# Variants of a minibinder against Arabidopsis cysteine-rich repeat secretory protein 20

The target is the Gnk2-homologous domain of putative cysteine-rich repeat secretory protein 20 from Arabidopsis thaliana.

Target sequence: YNNNFCMSNTKNASGSPLEFKQKMVDFLLNLGLKATSEDNMDKYNQAVMYAMGEERVGTKKLYAMVQCTKDLWLKTCYACLEWIILKESDCCDGKLGGRVFSTSCNYRYELYPF

Starting binder sequence: MEIIKKMAVIAIIRNKKGELKVLGGVEVDNVDIPLEAHHKMSPIERVELQHELALKAIEKKGLDPKDYKVINAMISKYEVEEQ

Co-folded model of the target and the binder:
Amino acid sequence: YNNNFCMSNTKNASGSPLEFKQKMVDFLLNLGLKATSEDNMDKYNQAVMYAMGEERVGTKKLYAMVQCTKDLWLKTCYACLEWIILKESDCCDGKLGGRVFSTSCNYRYELYPF
Amino acid sequence: MEIIKKMAVIAIIRNKKGELKVLGGVEVDNVDIPLEAHHKMSPIERVELQHELALKAIEKKGLDPKDYKVINAMISKYEVEEQ
Repeated sequence: YNNNFCMSNTKNASGSPLEFKQKMVDFLLNLGLKATSEDNMDKYNQAVMYAMGEERVGTKKLYAMVQCTKDLWLKTCYACLEWIILKESDCCDGKLGGRVFSTSCNYRYELYPF
Repeated sequence: MEIIKKMAVIAIIRNKKGELKVLGGVEVDNVDIPLEAHHKMSPIERVELQHELALKAIEKKGLDPKDYKVINAMISKYEVEEQ
């Protein structure tokens, strides 16, 4: 899951970019916990490993999703998501939206529903 | 009413030899999903939609979907038209 590419919005966060990034990272990691919850199963009792949600950040609303490929276990799915959220998001750094995509997991965040 | 007419999908696919290929932002036409319905889709429904779009992207690139497995996919954007 080190084979990444990234697509980001051109619009930068106003105000404190570091503070926005911290809130975005926390939100994405919490979605990673939801995606890898043992309660997140389909009707065949298989792990879905997908979560999406929204959270208020200042005066704006952040929308995001995270997902893993079906070949991962829950722990390896969370590790994949944690890695791309913490380590591989350089092109999304300070942007109001971004998509990071690897062979094993991906995430997206925007200031609008998608 | 807003209708999604096209969706672009990013996909990683694998052939029978185990070789990976990336399909970058392939536009799939004639989607015809109401925007509100898309926003209400469950995680499972979104995973299923992504897989369907990836199969159509394979066909659009002139490849046979039976020769590939979809490893990963993400809807990268969509186009909406007002009814």

All structures and binding effects described here are predicted by computation, not measured in a laboratory.

## I to T at position 12

What effect does I to T at position 12 have on the binder's affinity for the target?

Prediction: Affinity increases over the starting design.

In the binder's first strand, I12 rests against target F101 and T103. Threonine is smaller and more polar, and it only grazes F101. Reduced contact does not by itself explain the gain. The edit is carried forward, and this variant becomes the running best.

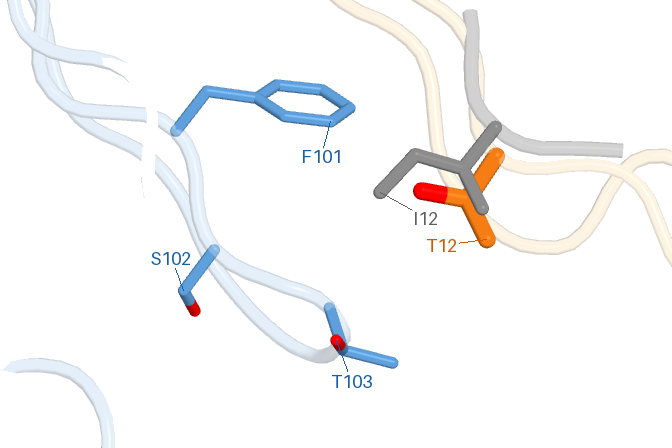
I to T at position 12, with the old side chain in gray, the new one in orange, and target F101, S102 and T103 in blue. The close-ups each come from a single predicted structure, whose polar contacts are dashed; the text counts only contacts that most of the models share.

## R to Y at position 46

Where does the variant with R to Y at position 46 land relative to the running best?

Prediction: Far below it.

From the binder's second helix, R46 lies against target Y50 and M52 and hydrogen-bonds to the backbone of target F114. With tyrosine, the binder cannot be placed reliably on the target. A rigid ring probably cannot reproduce arginine's combination of a flexible stem for packing and a charged tip for hydrogen bonding. R46 stays.

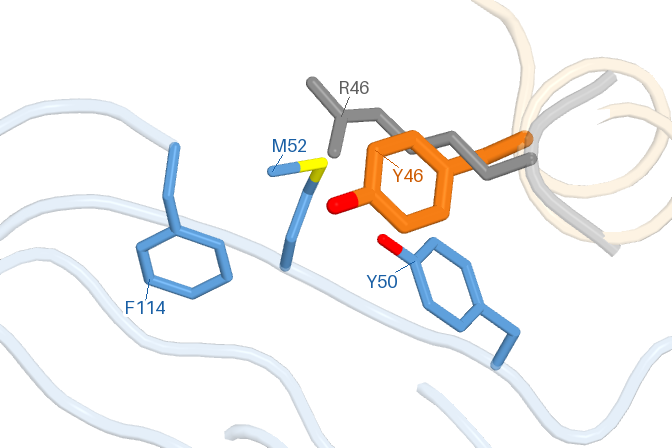
R to Y at position 46, with target Y50, M52 and F114.

## I to L at position 10 and R to I at position 46

Does pairing I to L at position 10 with R to I at position 46 favour binding or disfavour it?

Prediction: It strongly disfavours it.

I10, in the binder's first strand, contacts target F5 and F101, and leucine is equally hydrophobic but branches differently. At position 46, isoleucine has no side-chain donor to replace arginine's hydrogen bond to target F114. No trustworthy model of the complex emerges. Losing arginine is a plausible cause, but the two effects cannot be separated, and neither edit is kept.

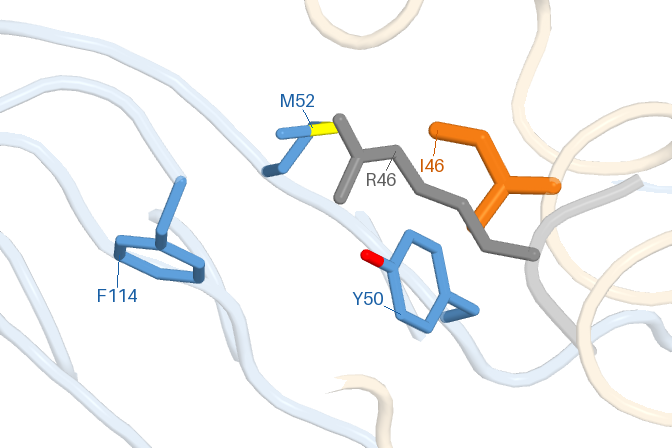
R to I at position 46, with target Y50, M52 and F114.

## I to Y at position 75

Is binding preserved, improved, or reduced following I to Y at position 75?

Prediction: Greatly reduced.

I75, in the binder's fourth strand, hydrogen-bonds to target R108 through its backbone. Tyrosine could make the same bond in principle, yet the bound arrangement becomes uncertain, so the contacts leave the loss unexplained. The larger ring may disturb how this strand sits in the binder's own fold. The edit is dropped.

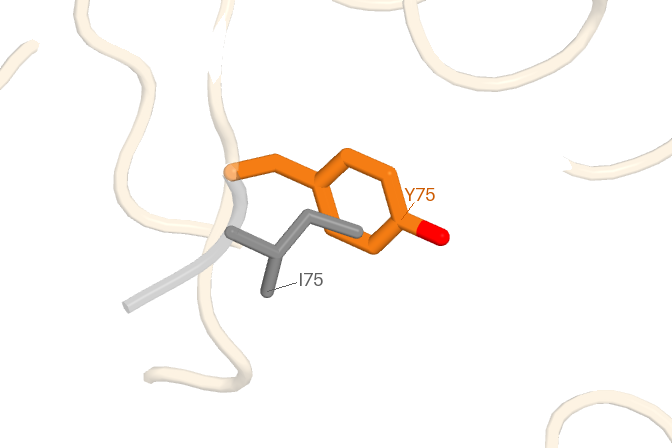
I to Y at position 75, with no target residue near enough to be drawn.

## A to M at position 73

Does the variant with A to M at position 73 retain, exceed, or fall short of the binding of the running best?

Prediction: It falls far short.

Also in the fourth strand, binder A73 makes backbone hydrogen bonds to target Q67 and N106. Methionine leaves the binder without a convincing docked position. Such bonds require a close approach, which its long hydrophobic side chain may obstruct. A73 stays.

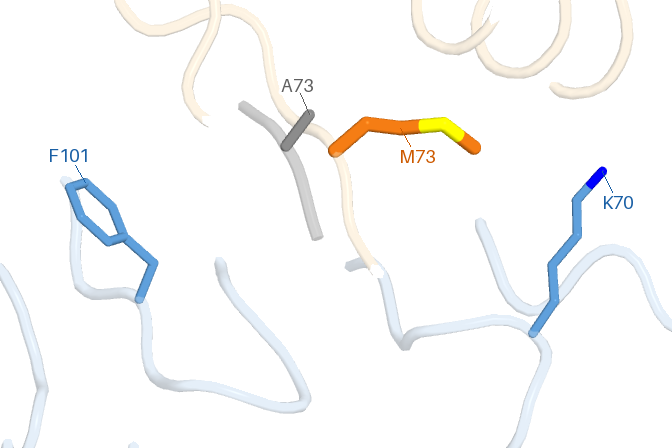
A to M at position 73, with target K70 and F101.

## V to Y at position 47

Could V to Y at position 47 cost the binder some of its grip on the target?

Prediction: Yes, the grip loosens sharply.

V47, in the binder's second helix, sits against the ring of target Y50. With tyrosine there, no dependable binding mode is found. A space that accommodates compact valine is probably too tight for a large ring with a polar tip. The running best is unchanged.

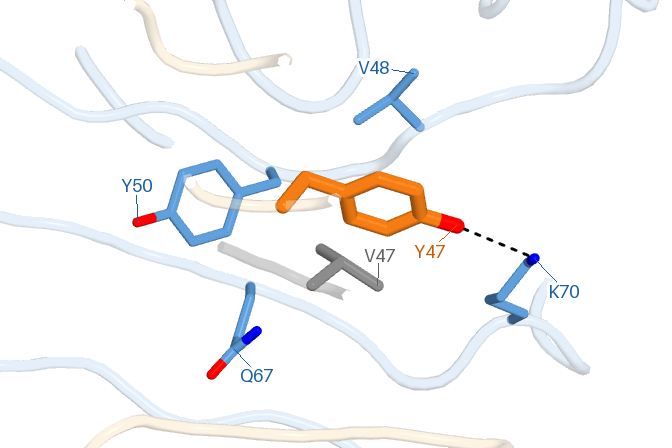
V to Y at position 47, with target V48, Y50, Q67 and K70.

## S to D at position 76 and Y to E at position 78

How does affinity respond to S to D at position 76 together with Y to E at position 78?

Prediction: Affinity increases greatly.

Both positions lie in the binder's fourth strand. S76 makes a backbone hydrogen bond to target R99. D76 keeps it, adds a salt bridge to that arginine, and packs against target M7 and R99. Binder Y78 hydrogen-bonds to the backbone of target P113 and contacts F114, whereas E78 forms a salt bridge with target R108.

Elsewhere, binder A73 loses its bond to target N106, and binder M74 loses contact with target M65. Matching acidic side chains to the target's arginines appears to outweigh these losses, though neither edit can be credited alone. Both are carried forward.

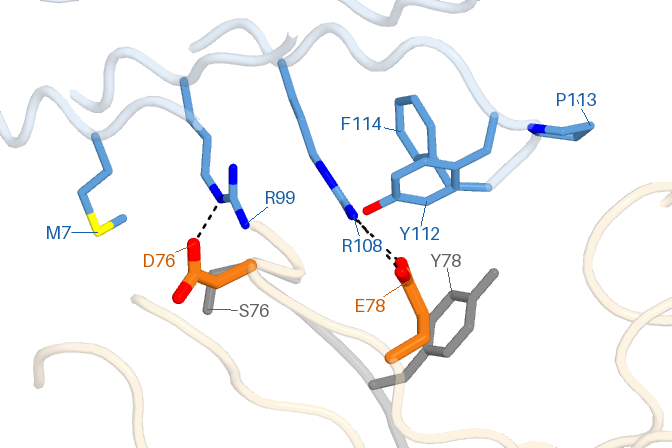
S to D at position 76 and Y to E at position 78, with target M7, R99, R108, Y112, P113 and F114.

## L to M at position 20

Where does L to M at position 20 place the binder relative to the running best?

Prediction: On par.

L20, in the binder's second strand, only brushes target T103, and methionine does the same. Binder A73 regains its backbone bond to target N106 without evident benefit. Exchanging similar hydrophobic residues at the rim seems to matter little, and L20 stays.

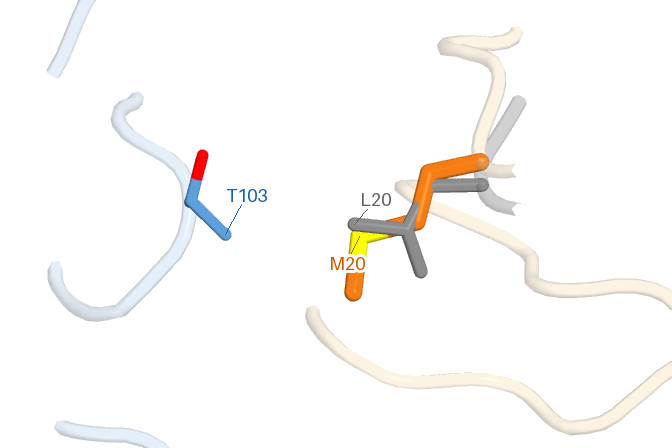
L to M at position 20, with target T103.

## A to N at position 73

Does A to N at position 73 favour binding or disfavour it?

Prediction: Neither, it seems.

N73 keeps alanine's backbone bond to target Q67 and adds one to target N106. Binder H39 gains contact with target Y63 and trades packing against target F114 for a hydrogen bond to its backbone. Binder R46 gains a hydrogen bond to target Y50, while binder N72 loses one to the backbone of target T103.

These shifts appear to balance. Asparagine is shorter and more polar than methionine, which may be why it is tolerated here. The edit is not kept.

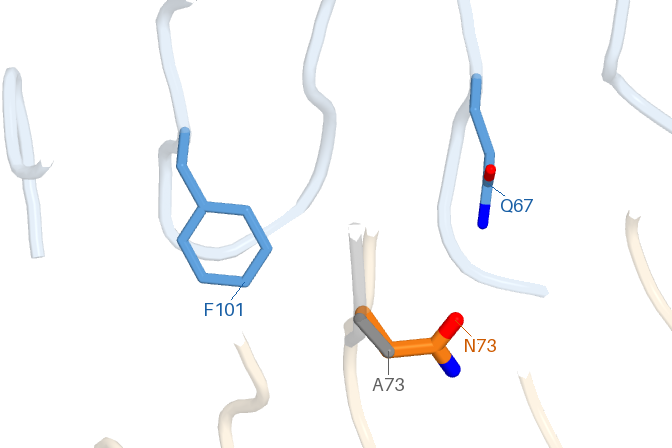
A to N at position 73, with target Q67 and F101.

## V to I at position 47

Is binding preserved, improved, or reduced after V to I at position 47?

Prediction: Improved.

Like valine, isoleucine leans on target Y50, and the backbone bond from binder A73 to target N106 returns. One extra carbon probably fills the space beside the target's ring more snugly, without the bulk of tyrosine. This variant becomes the running best.

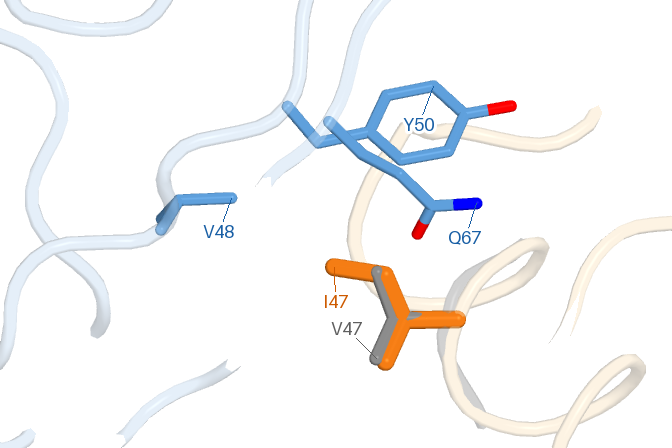
V to I at position 47, with target V48, Y50 and Q67.

## H to L at position 39 and M to V at position 41

With H to L at position 39 and M to V at position 41, does the variant retain, exceed, or fall short of the binding of the running best?

Prediction: It retains it.

H39, in the binder's first helix, lies against target P113 and F114 and hydrogen-bonds to the backbone of P113. Leucine keeps the packing without the bond, suggesting that the bond is dispensable. Binder position 41, in a loop, only skims target M52 with either side chain. Neither edit is carried forward.

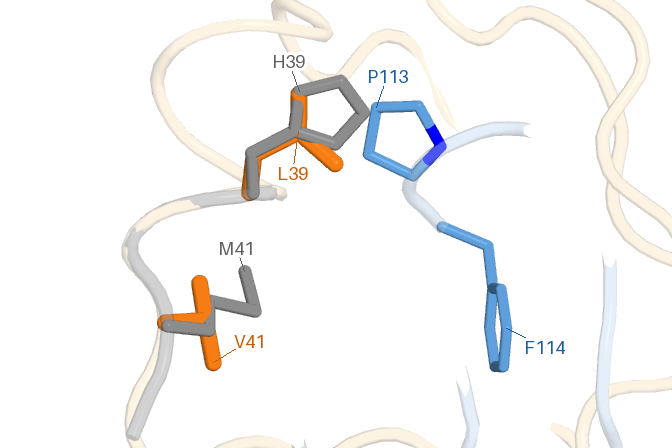
H to L at position 39 and M to V at position 41, with target P113 and F114.

## R to F at position 46

Could R to F at position 46 weaken the binder's grip on the target?

Prediction: Yes, the grip loosens severely.

Phenylalanine might seem suited to target Y50 and M52, which binder R46 touches, but its side chain cannot hydrogen-bond to the backbone of target F114. As with tyrosine, no reliable complex forms in the model. Hydrophobic surface alone is apparently insufficient here, and R46 stays.

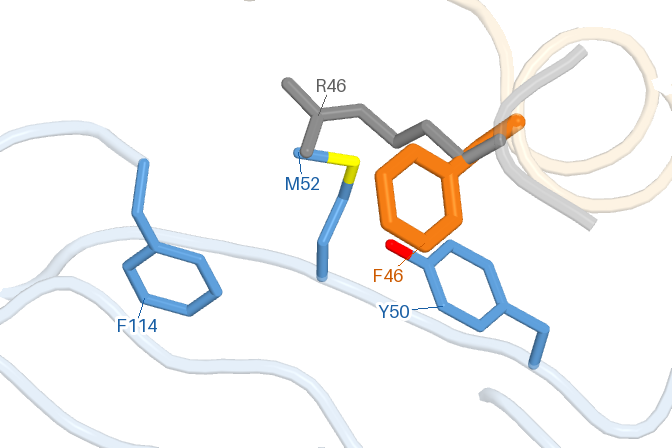
R to F at position 46, with target Y50, M52 and F114.

## L to V at position 20

What does L to V at position 20 do to affinity?

Prediction: It has no discernible effect.

The shorter valine gives up leucine's glancing touch on target T103 and makes no lasting contact with the target. That touch presumably contributes little. The running best is unchanged.

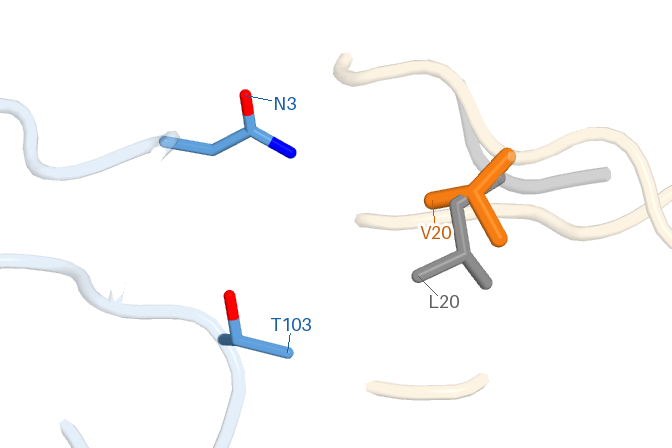
L to V at position 20, with target N3 and T103.

## D to P at position 76

Where does the variant with D to P at position 76 stand against the running best?

Prediction: About level with it.

Proline loses aspartate's salt bridge to target R99 but keeps the packing and backbone hydrogen bond with that residue, and it also contacts target M7. Having no backbone NH, proline presumably accepts the bond through its carbonyl. Either the salt bridge adds little or the new packing compensates for it. D76 stays.

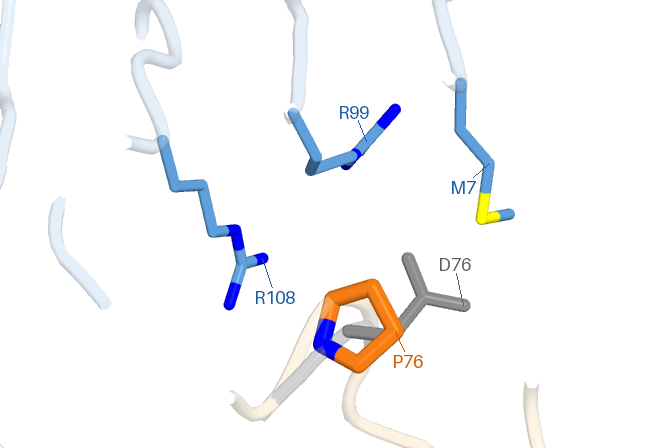
D to P at position 76, with target M7, R99 and R108.

## L to F at position 20

Does L to F at position 20 help binding or hinder it?

Prediction: Apparently neither.

Leucine lies just within reach of target T103, while phenylalanine, despite its size, finds no stable contact on the target. Added hydrophobic surface is unlikely to help unless it meets a partner. The edit is left out.

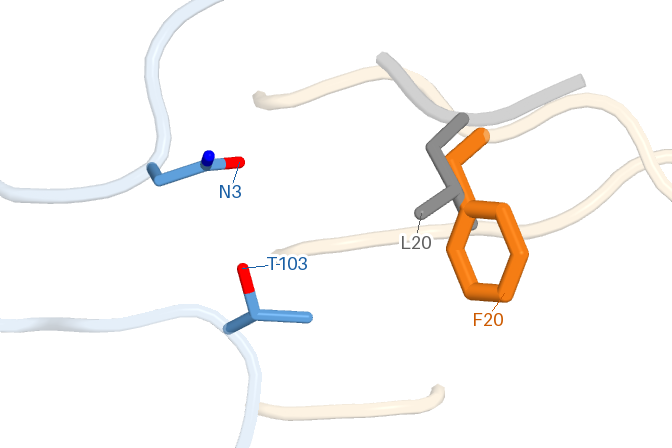
L to F at position 20, with target N3 and T103.

## I to A at position 47

Is binding preserved, improved, or reduced following I to A at position 47?

Prediction: Greatly reduced.

Isoleucine presses against target Y50, but alanine makes no persistent target contact. Binder I44 also loses its packing against target V48, and binder A73 its backbone bond to target N106. Position 47 therefore seems to help seat the wider interface, with alanine too small and tyrosine too large. I47 stays.

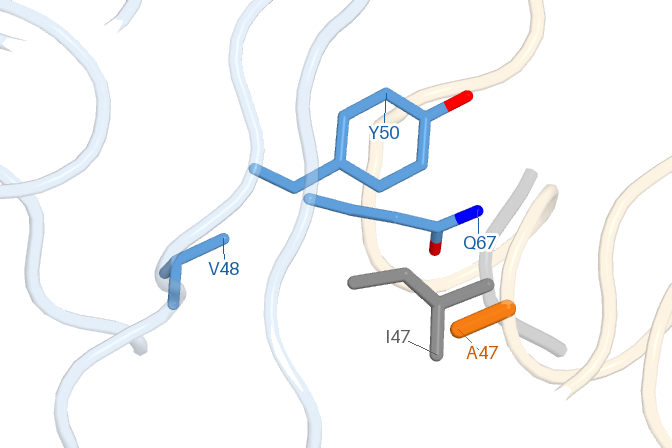
I to A at position 47, with target V48, Y50 and Q67.

## The overall best design

The best variant combines I to T at position 12, V to I at position 47, S to D at position 76 and Y to E at position 78. It is predicted to bind far better than the starting design, and its interface is modelled with confidence.

Final binder sequence: MEIIKKMAVIATIRNKKGELKVLGGVEVDNVDIPLEAHHKMSPIERIELQHELALKAIEKKGLDPKDYKVINAMIDKEEVEEQ

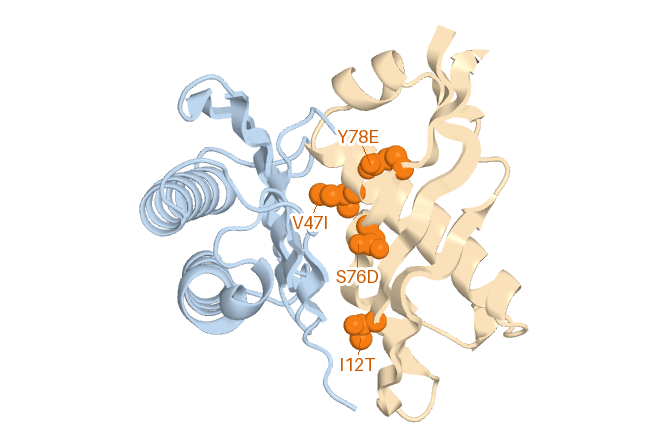
The whole final complex, with the target in pale blue, the binder in pale orange, and side chains that differ from the start as orange spheres.

## What this target wants from a binder

The predictions favour an interface carried by the binder's fourth strand and second helix. Along the strand, positions 73, 75 and 76 make backbone hydrogen bonds to target Q67, N106, R108 and R99, while binder N72 and M74 cover target F101. Alanine or asparagine suits position 73, and isoleucine suits position 75. Acidic residues at positions 76 and 78, facing target R99 and R108, are favoured as a pair, although proline serves about as well at 76.

On the helix, the predictions favour arginine at position 46, which packs against target Y50 and M52 and reaches the backbone of target F114. Binder position 47 calls for a medium-sized, branched hydrophobic side chain against target Y50, with isoleucine ahead of valine. Elsewhere in the binder, threonine is preferred to isoleucine at position 12, and positions 20, 39 and 41 tolerate the hydrophobic replacements tried.

The edits to avoid, all predicted to weaken binding greatly, are aromatic replacements for arginine at position 46, alanine or tyrosine at 47, methionine at 73 and tyrosine at 75.